Engineer: The target is a Rhizobium VapC family toxin from a type II toxin-antitoxin system: MKILLDTPVLLWVAADSVELDEPARRLILDDGNDLYFSAASIWEIGLRGASSFDGPPVDVRMLRRGLLDAGYREVPLRSEHAMAVGDFEDLPVDSFARLLLAQARYEGLLLMTAKPGLIAQKAGILPI

The starting binder is an antibody Fv: VH: QVQLQQPGAEVVKPGASVRLSCKASGYTFTLYLMNWVKQRPGQGLEWIGNINPKNGDTNHNEKFKSKATLTADTSSSTAYMQLSSLTSDDSAVYYCARTGEIFYAFGYWGQGTTLTVSS VL: DVQMTQSPASLSVSVGETVTITCRASENIDIYLAWYQQKQGKSPQLLVYAVSMLAAGVPSRFSGSGSGTQYSLKINSLQSEDFGSYYCQHFTKSSSTFGSGTKLEIK

Where do they meet?

Analyst: The site is largely helical, with hydrophobic target residues such as Val13, Ala14, Leu29 and Met62 among charged ones such as Asp16, Arg25 and Arg65. All structures and binding effects here are computed, and none has been checked experimentally. Numbering is sequential along each chain. Binder residues are marked heavy or light; the rest are the target's.

Engineer: What happens with heavy I102Y in CDR-H3 and light A50L in CDR-L2?

Analyst: The variant ranks far worse than the start. Heavy Ile102 originally nestles among Val13, Ala14, Leu67, Ala70 and Tyr72, while light Ala50 grazes Met62. Either larger replacement might crowd the interface, but the variant cannot be placed reliably.

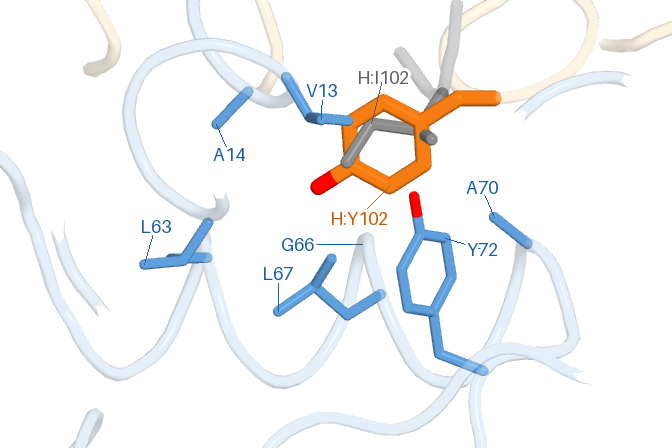
Heavy I102Y is shown with the old side chain gray, the new orange, and target residues including Val13, Leu67 and Tyr72 blue. Each close-up shows one of several predicted models, with close polar atoms joined by dashes; a bond that most other predictions lack is treated as absent in the text.

Engineer: And heavy E101Y with heavy F103Y, both in CDR-H3?

Analyst: The ranking hardly moves. Heavy Tyr101 keeps the glutamate's Leu29 contact and removes a negative charge near Asp16, but loses Val13 and the Arg25 salt bridge. Heavy Tyr103 retains Ala14 and Gly66, exchanging Met62 packing for a hydrogen bond to its backbone. The heavy Lys54 salt bridge to Asp31 also goes. Gains and losses may cancel.

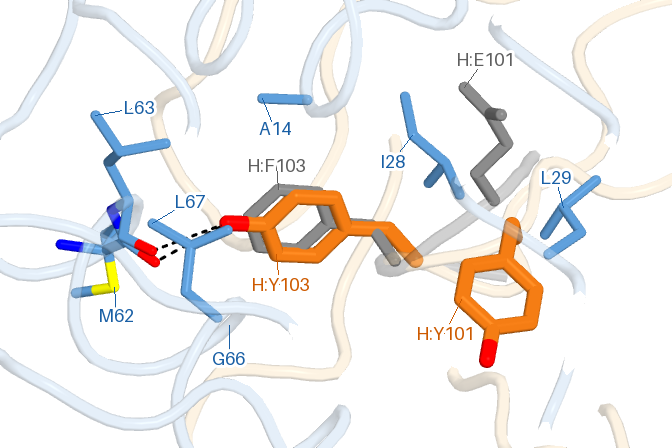
Heavy E101Y and F103Y appear with target Ala14, Leu29 and Met62.

Engineer: What about heavy T28L in CDR-H1 with heavy F103P?

Analyst: That pair is predicted to destabilize the complex greatly. Leucine cannot reproduce the side-chain hydrogen bonds from heavy Thr28 to Glu22 and Arg26, and proline removes an aromatic ring and may distort CDR-H3. No dependable structure separates these explanations.

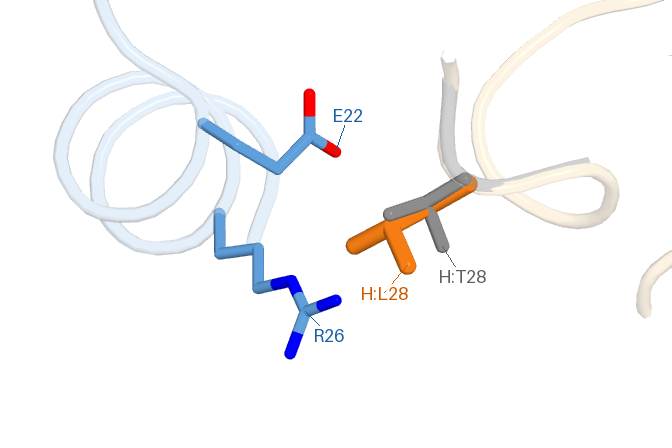
Heavy T28L is overlaid on the earlier pose beside target Glu22 and Arg26.

Engineer: How do light V51T and M53F fare in CDR-L2?

Analyst: They rank about level with the start. Light Thr51 rests against Met62, which valine only brushed, and light Phe53 covers Val58, Asp59, Met62 and Leu63 as methionine did. Elsewhere, heavy Tyr32 loses its hydrogen bond to Arg25.

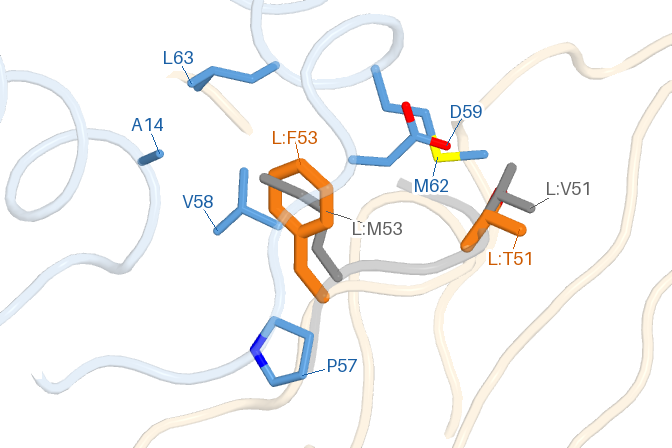
Light V51T and M53F are drawn with target Val58, Met62 and Leu63.

Engineer: And light D30P in CDR-L1 with light M53L?

Analyst: This ranks worse. Light Pro30 touches Arg65 but forfeits the aspartate's salt bridge, and light Leu53 keeps only Val58 of methionine's partners. Heavy Thr28 also loses its backbone hydrogen bond with Glu22. Any of these losses could contribute.

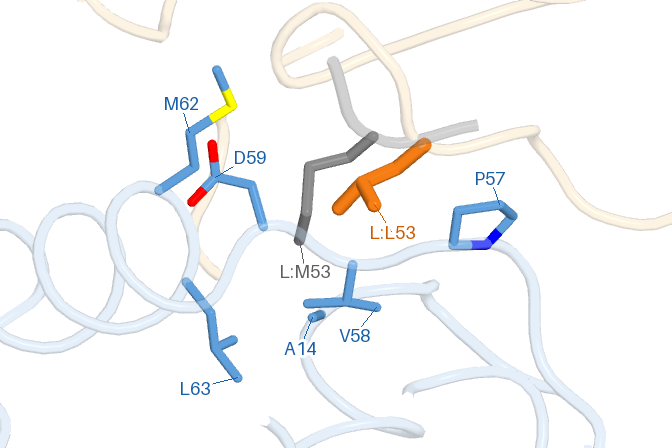
Light M53L appears with target Val58, Asp59, Met62 and Leu63.

Engineer: What of light I31V in CDR-L1 with the framework change light Y49D?

Analyst: Together they are predicted to destabilize the complex. Light Val31 preserves packing against Met62 and Arg65, but light Asp49 loses tyrosine's packing on Ala14 and hydrogen bond to its backbone. Light Met53 shifts from Val58, Met62 and Leu63 toward Ala14, Ala15 and Pro56, perhaps filling the vacated space.

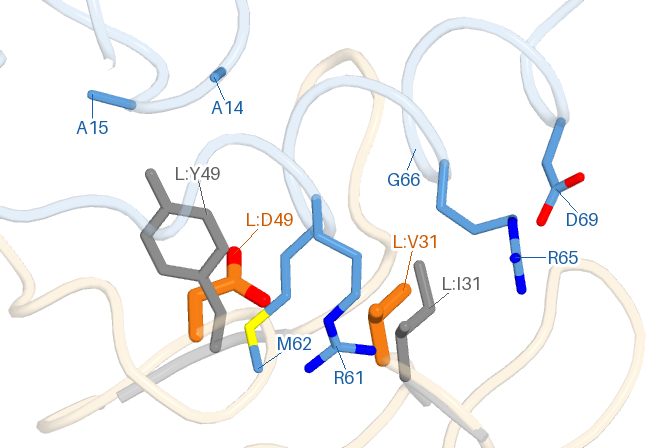
Light I31V and Y49D are shown with target Ala14, Met62 and Arg65.

Engineer: Suppose the changes are heavy L31Q in CDR-H1 and heavy E101Q?

Analyst: Predicted stability is essentially unchanged. Heavy Gln31 keeps leucine's contacts with Arg26 and Leu29 and adds a hydrogen bond to the Arg26 backbone. Heavy Gln101 still meets Val13 and Leu29; relief of repulsion from Asp16 may offset its lost Arg25 salt bridge.

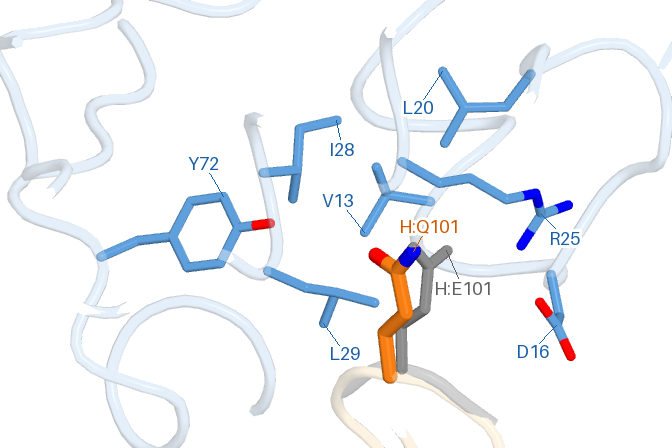
Heavy E101Q is drawn among target Val13, Asp16, Arg25 and Leu29.

Engineer: And heavy Y27F in CDR-H1 with heavy R98L in CDR-H3?

Analyst: The variant ranks about the same. Either ring at heavy 27 only skims Glu22, while heavy Leu98 gives up the Asp16 salt bridge. Heavy Glu101 trades its Arg25 bridge for a backbone hydrogen bond with Asp16, and heavy Ile102 exchanges Ala14 and Ala70 for Gly66. This rearrangement may compensate.

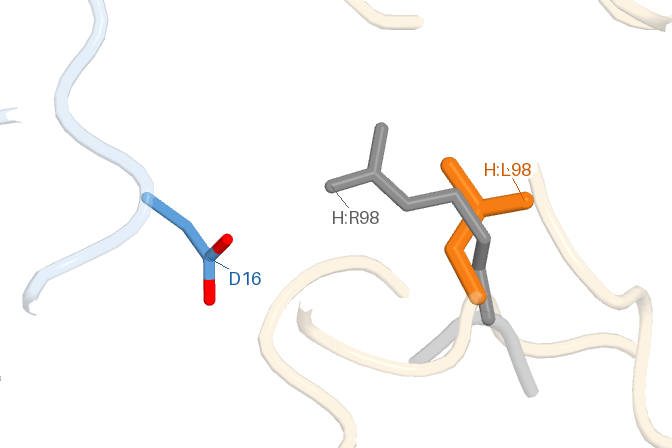
Heavy R98L appears beside target Asp16.

Engineer: What do heavy F103L and Y108T do in CDR-H3?

Analyst: They rank far worse. Heavy Phe103 ordinarily lies against Ala14, Met62 and Gly66, whereas heavy Tyr108 scarcely reaches Asp16. That casts suspicion on losing the phenylalanine, though the new contacts are uncertain.

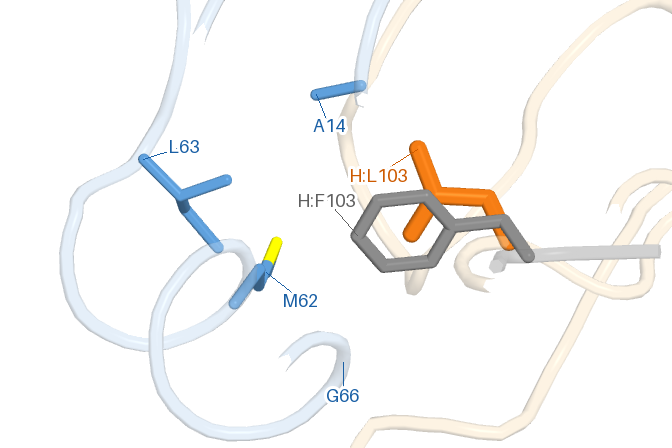
Heavy F103L is shown with target Ala14, Met62 and Gly66.

Engineer: How about heavy F103I with light Y49D?

Analyst: Strong destabilization is predicted. Both changes remove rings that contact Ala14, plausibly leaving it poorly covered, but no trustworthy arrangement emerges.

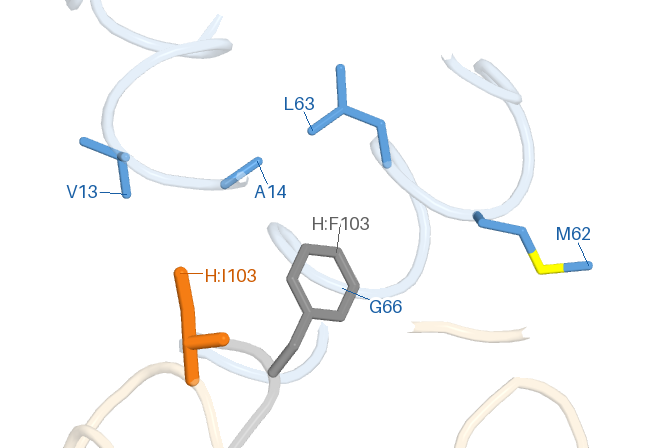
Heavy F103I is superimposed on the earlier pose near target Ala14 and Met62.

Engineer: And heavy I102Y with heavy F103T?

Analyst: This ranks far worse than the start, still the best design so far. Enlarging one hydrophobic residue while making its neighbor small and polar may spoil their fit around Ala14, although the variant's placement is unresolved.

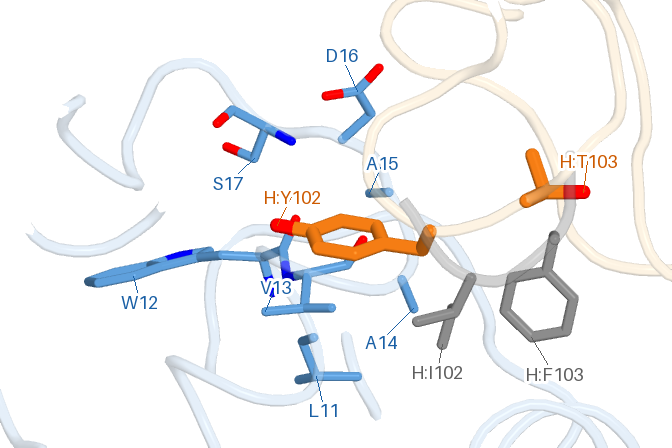
Heavy I102Y and F103T are laid onto the earlier pose by target Val13 and Ala14.

Engineer: What about heavy G100M in CDR-H3 with light M53F?

Analyst: The pair is predicted to stabilize the complex greatly, and both changes carry forward. Where glycine hardly reached Asp16, heavy Met100 packs against Ala15 and Asp16. Light Phe53 keeps methionine's partners. Since it made little difference alongside light V51T, the added heavy-chain packing is the likelier cause, though no variant isolates it.

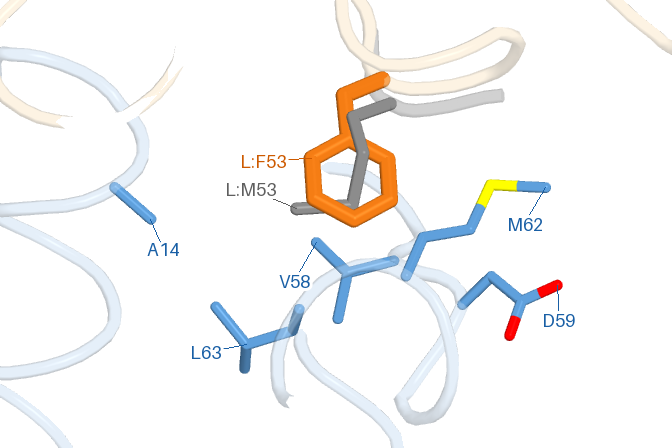
Light M53F is drawn with target Val58, Asp59, Met62 and Leu63.

Engineer: On that background, what of heavy G26N in CDR-H1 with light Y49D?

Analyst: It ranks far worse and is dropped. Heavy Asn26 loses glycine's faint Glu22 contact, and light Asp49 loses the hydrogen bond to Ala14's backbone. Heavy Met100 leaves Ala15, heavy Phe103 leaves Ala14, and heavy Thr28 loses its backbone bond with Glu22. A new hydrogen bond from heavy Tyr108 to Asp16 apparently cannot compensate.

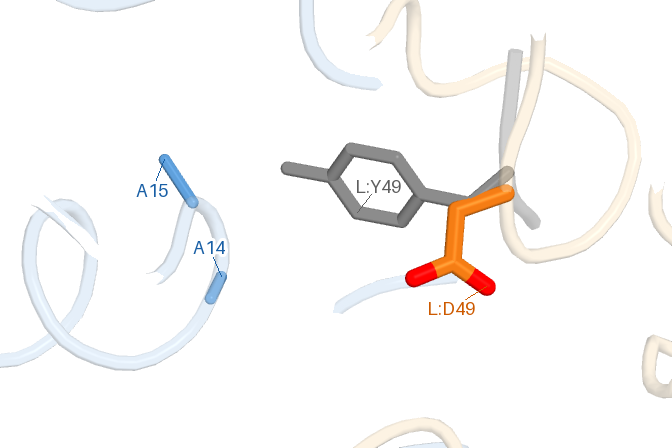
Light Y49D appears with target Ala14 and Ala15.

Engineer: And heavy E101R with light L54R in CDR-L2?

Analyst: This ranks better, becoming the best design so far. Heavy Arg101 gives up Val13 and the Arg25 salt bridge, but keeps Leu29, hydrogen-bonds to its backbone and removes the like charge near Asp16. Light Arg54 settles against Pro56, which leucine only grazed. Heavy Tyr32 gains an Asp16 hydrogen bond and Arg25 packing, while light Tyr49 loses its Ala14 bond. Either change could help, but charge removal alone seems insufficient, given the level results with glutamine and tyrosine at heavy 101.

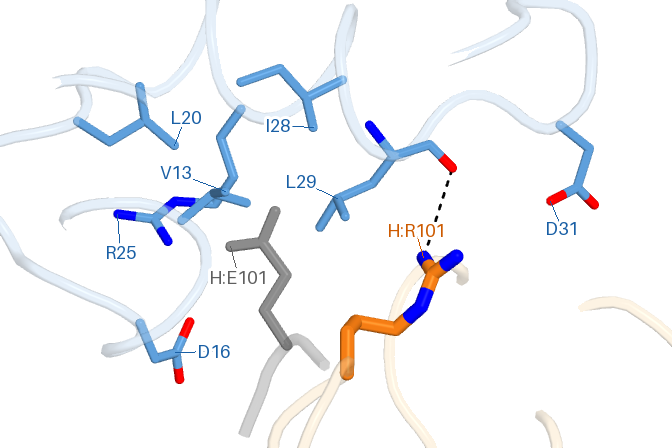
Heavy E101R is shown among target Asp16, Arg25 and Leu29.

Engineer: What happens with heavy L31Y and F103W?

Analyst: They are predicted to destabilize the complex sharply. Heavy Tyr31 keeps Arg26 and Leu29. Heavy Trp103 retains Leu63 and Gly66, but replaces Ala14 packing with a hydrogen bond to its backbone. Heavy Tyr32 loses its bonds to Asp16 and Arg25, and heavy Thr28 its Arg26 packing, suggesting that the extra bulk displaces nearby contacts.

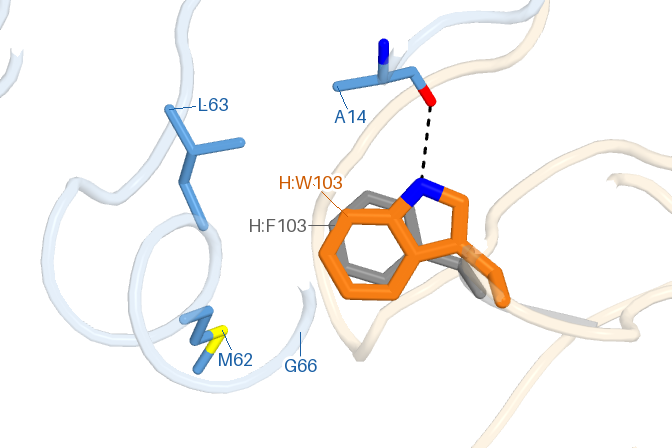
Heavy F103W appears with target Ala14, Leu63 and Gly66.

Engineer: Which design is best overall?

Analyst: The one carrying heavy G100M and E101R with light M53F and L54R. It ranks far better than the start, with a confidently predicted interface: VH: QVQLQQPGAEVVKPGASVRLSCKASGYTFTLYLMNWVKQRPGQGLEWIGNINPKNGDTNHNEKFKSKATLTADTSSSTAYMQLSSLTSDDSAVYYCARTMRIFYAFGYWGQGTTLTVSS VL: DVQMTQSPASLSVSVGETVTITCRASENIDIYLAWYQQKQGKSPQLLVYAVSFRAAGVPSRFSGSGSGTQYSLKINSLQSEDFGSYYCQHFTKSSSTFGSGTKLEIK

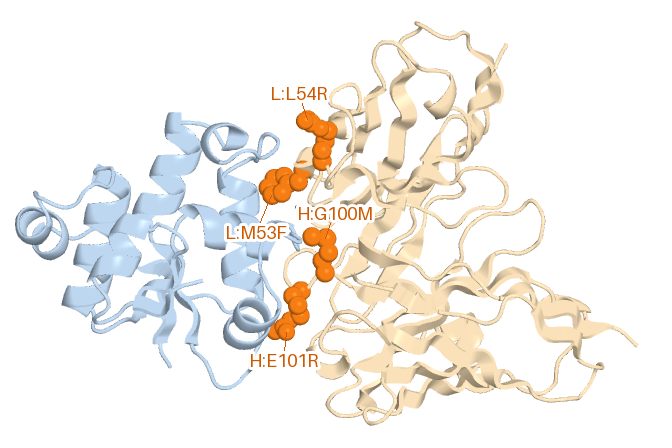
The final complex shows the target pale blue, the binder pale orange and the changed side chains as orange spheres.

Engineer: So what does this target want from a binder?

Analyst: The predictions favor a hydrophobic CDR-H3, with heavy Met100, Ile102 and Phe103 covering the region around Ala14, and methionine or phenylalanine at light 53 spanning the Met62 patch. Around these, heavy Thr28, heavy Tyr32 and light Tyr32 supply hydrogen bonds, while heavy Lys54 and light Asp30 pair with Asp31 and Arg65. Arginines at heavy 101 and light 54 are favored together, whereas heavy Arg98 appears replaceable.

Because changes come in pairs, individual blame is tentative. Still, the predictions argue against tyrosine at heavy 102, aspartate at light 49, and nonaromatic residues or tryptophan at heavy 103, where a single aromatic ring seems to fit best.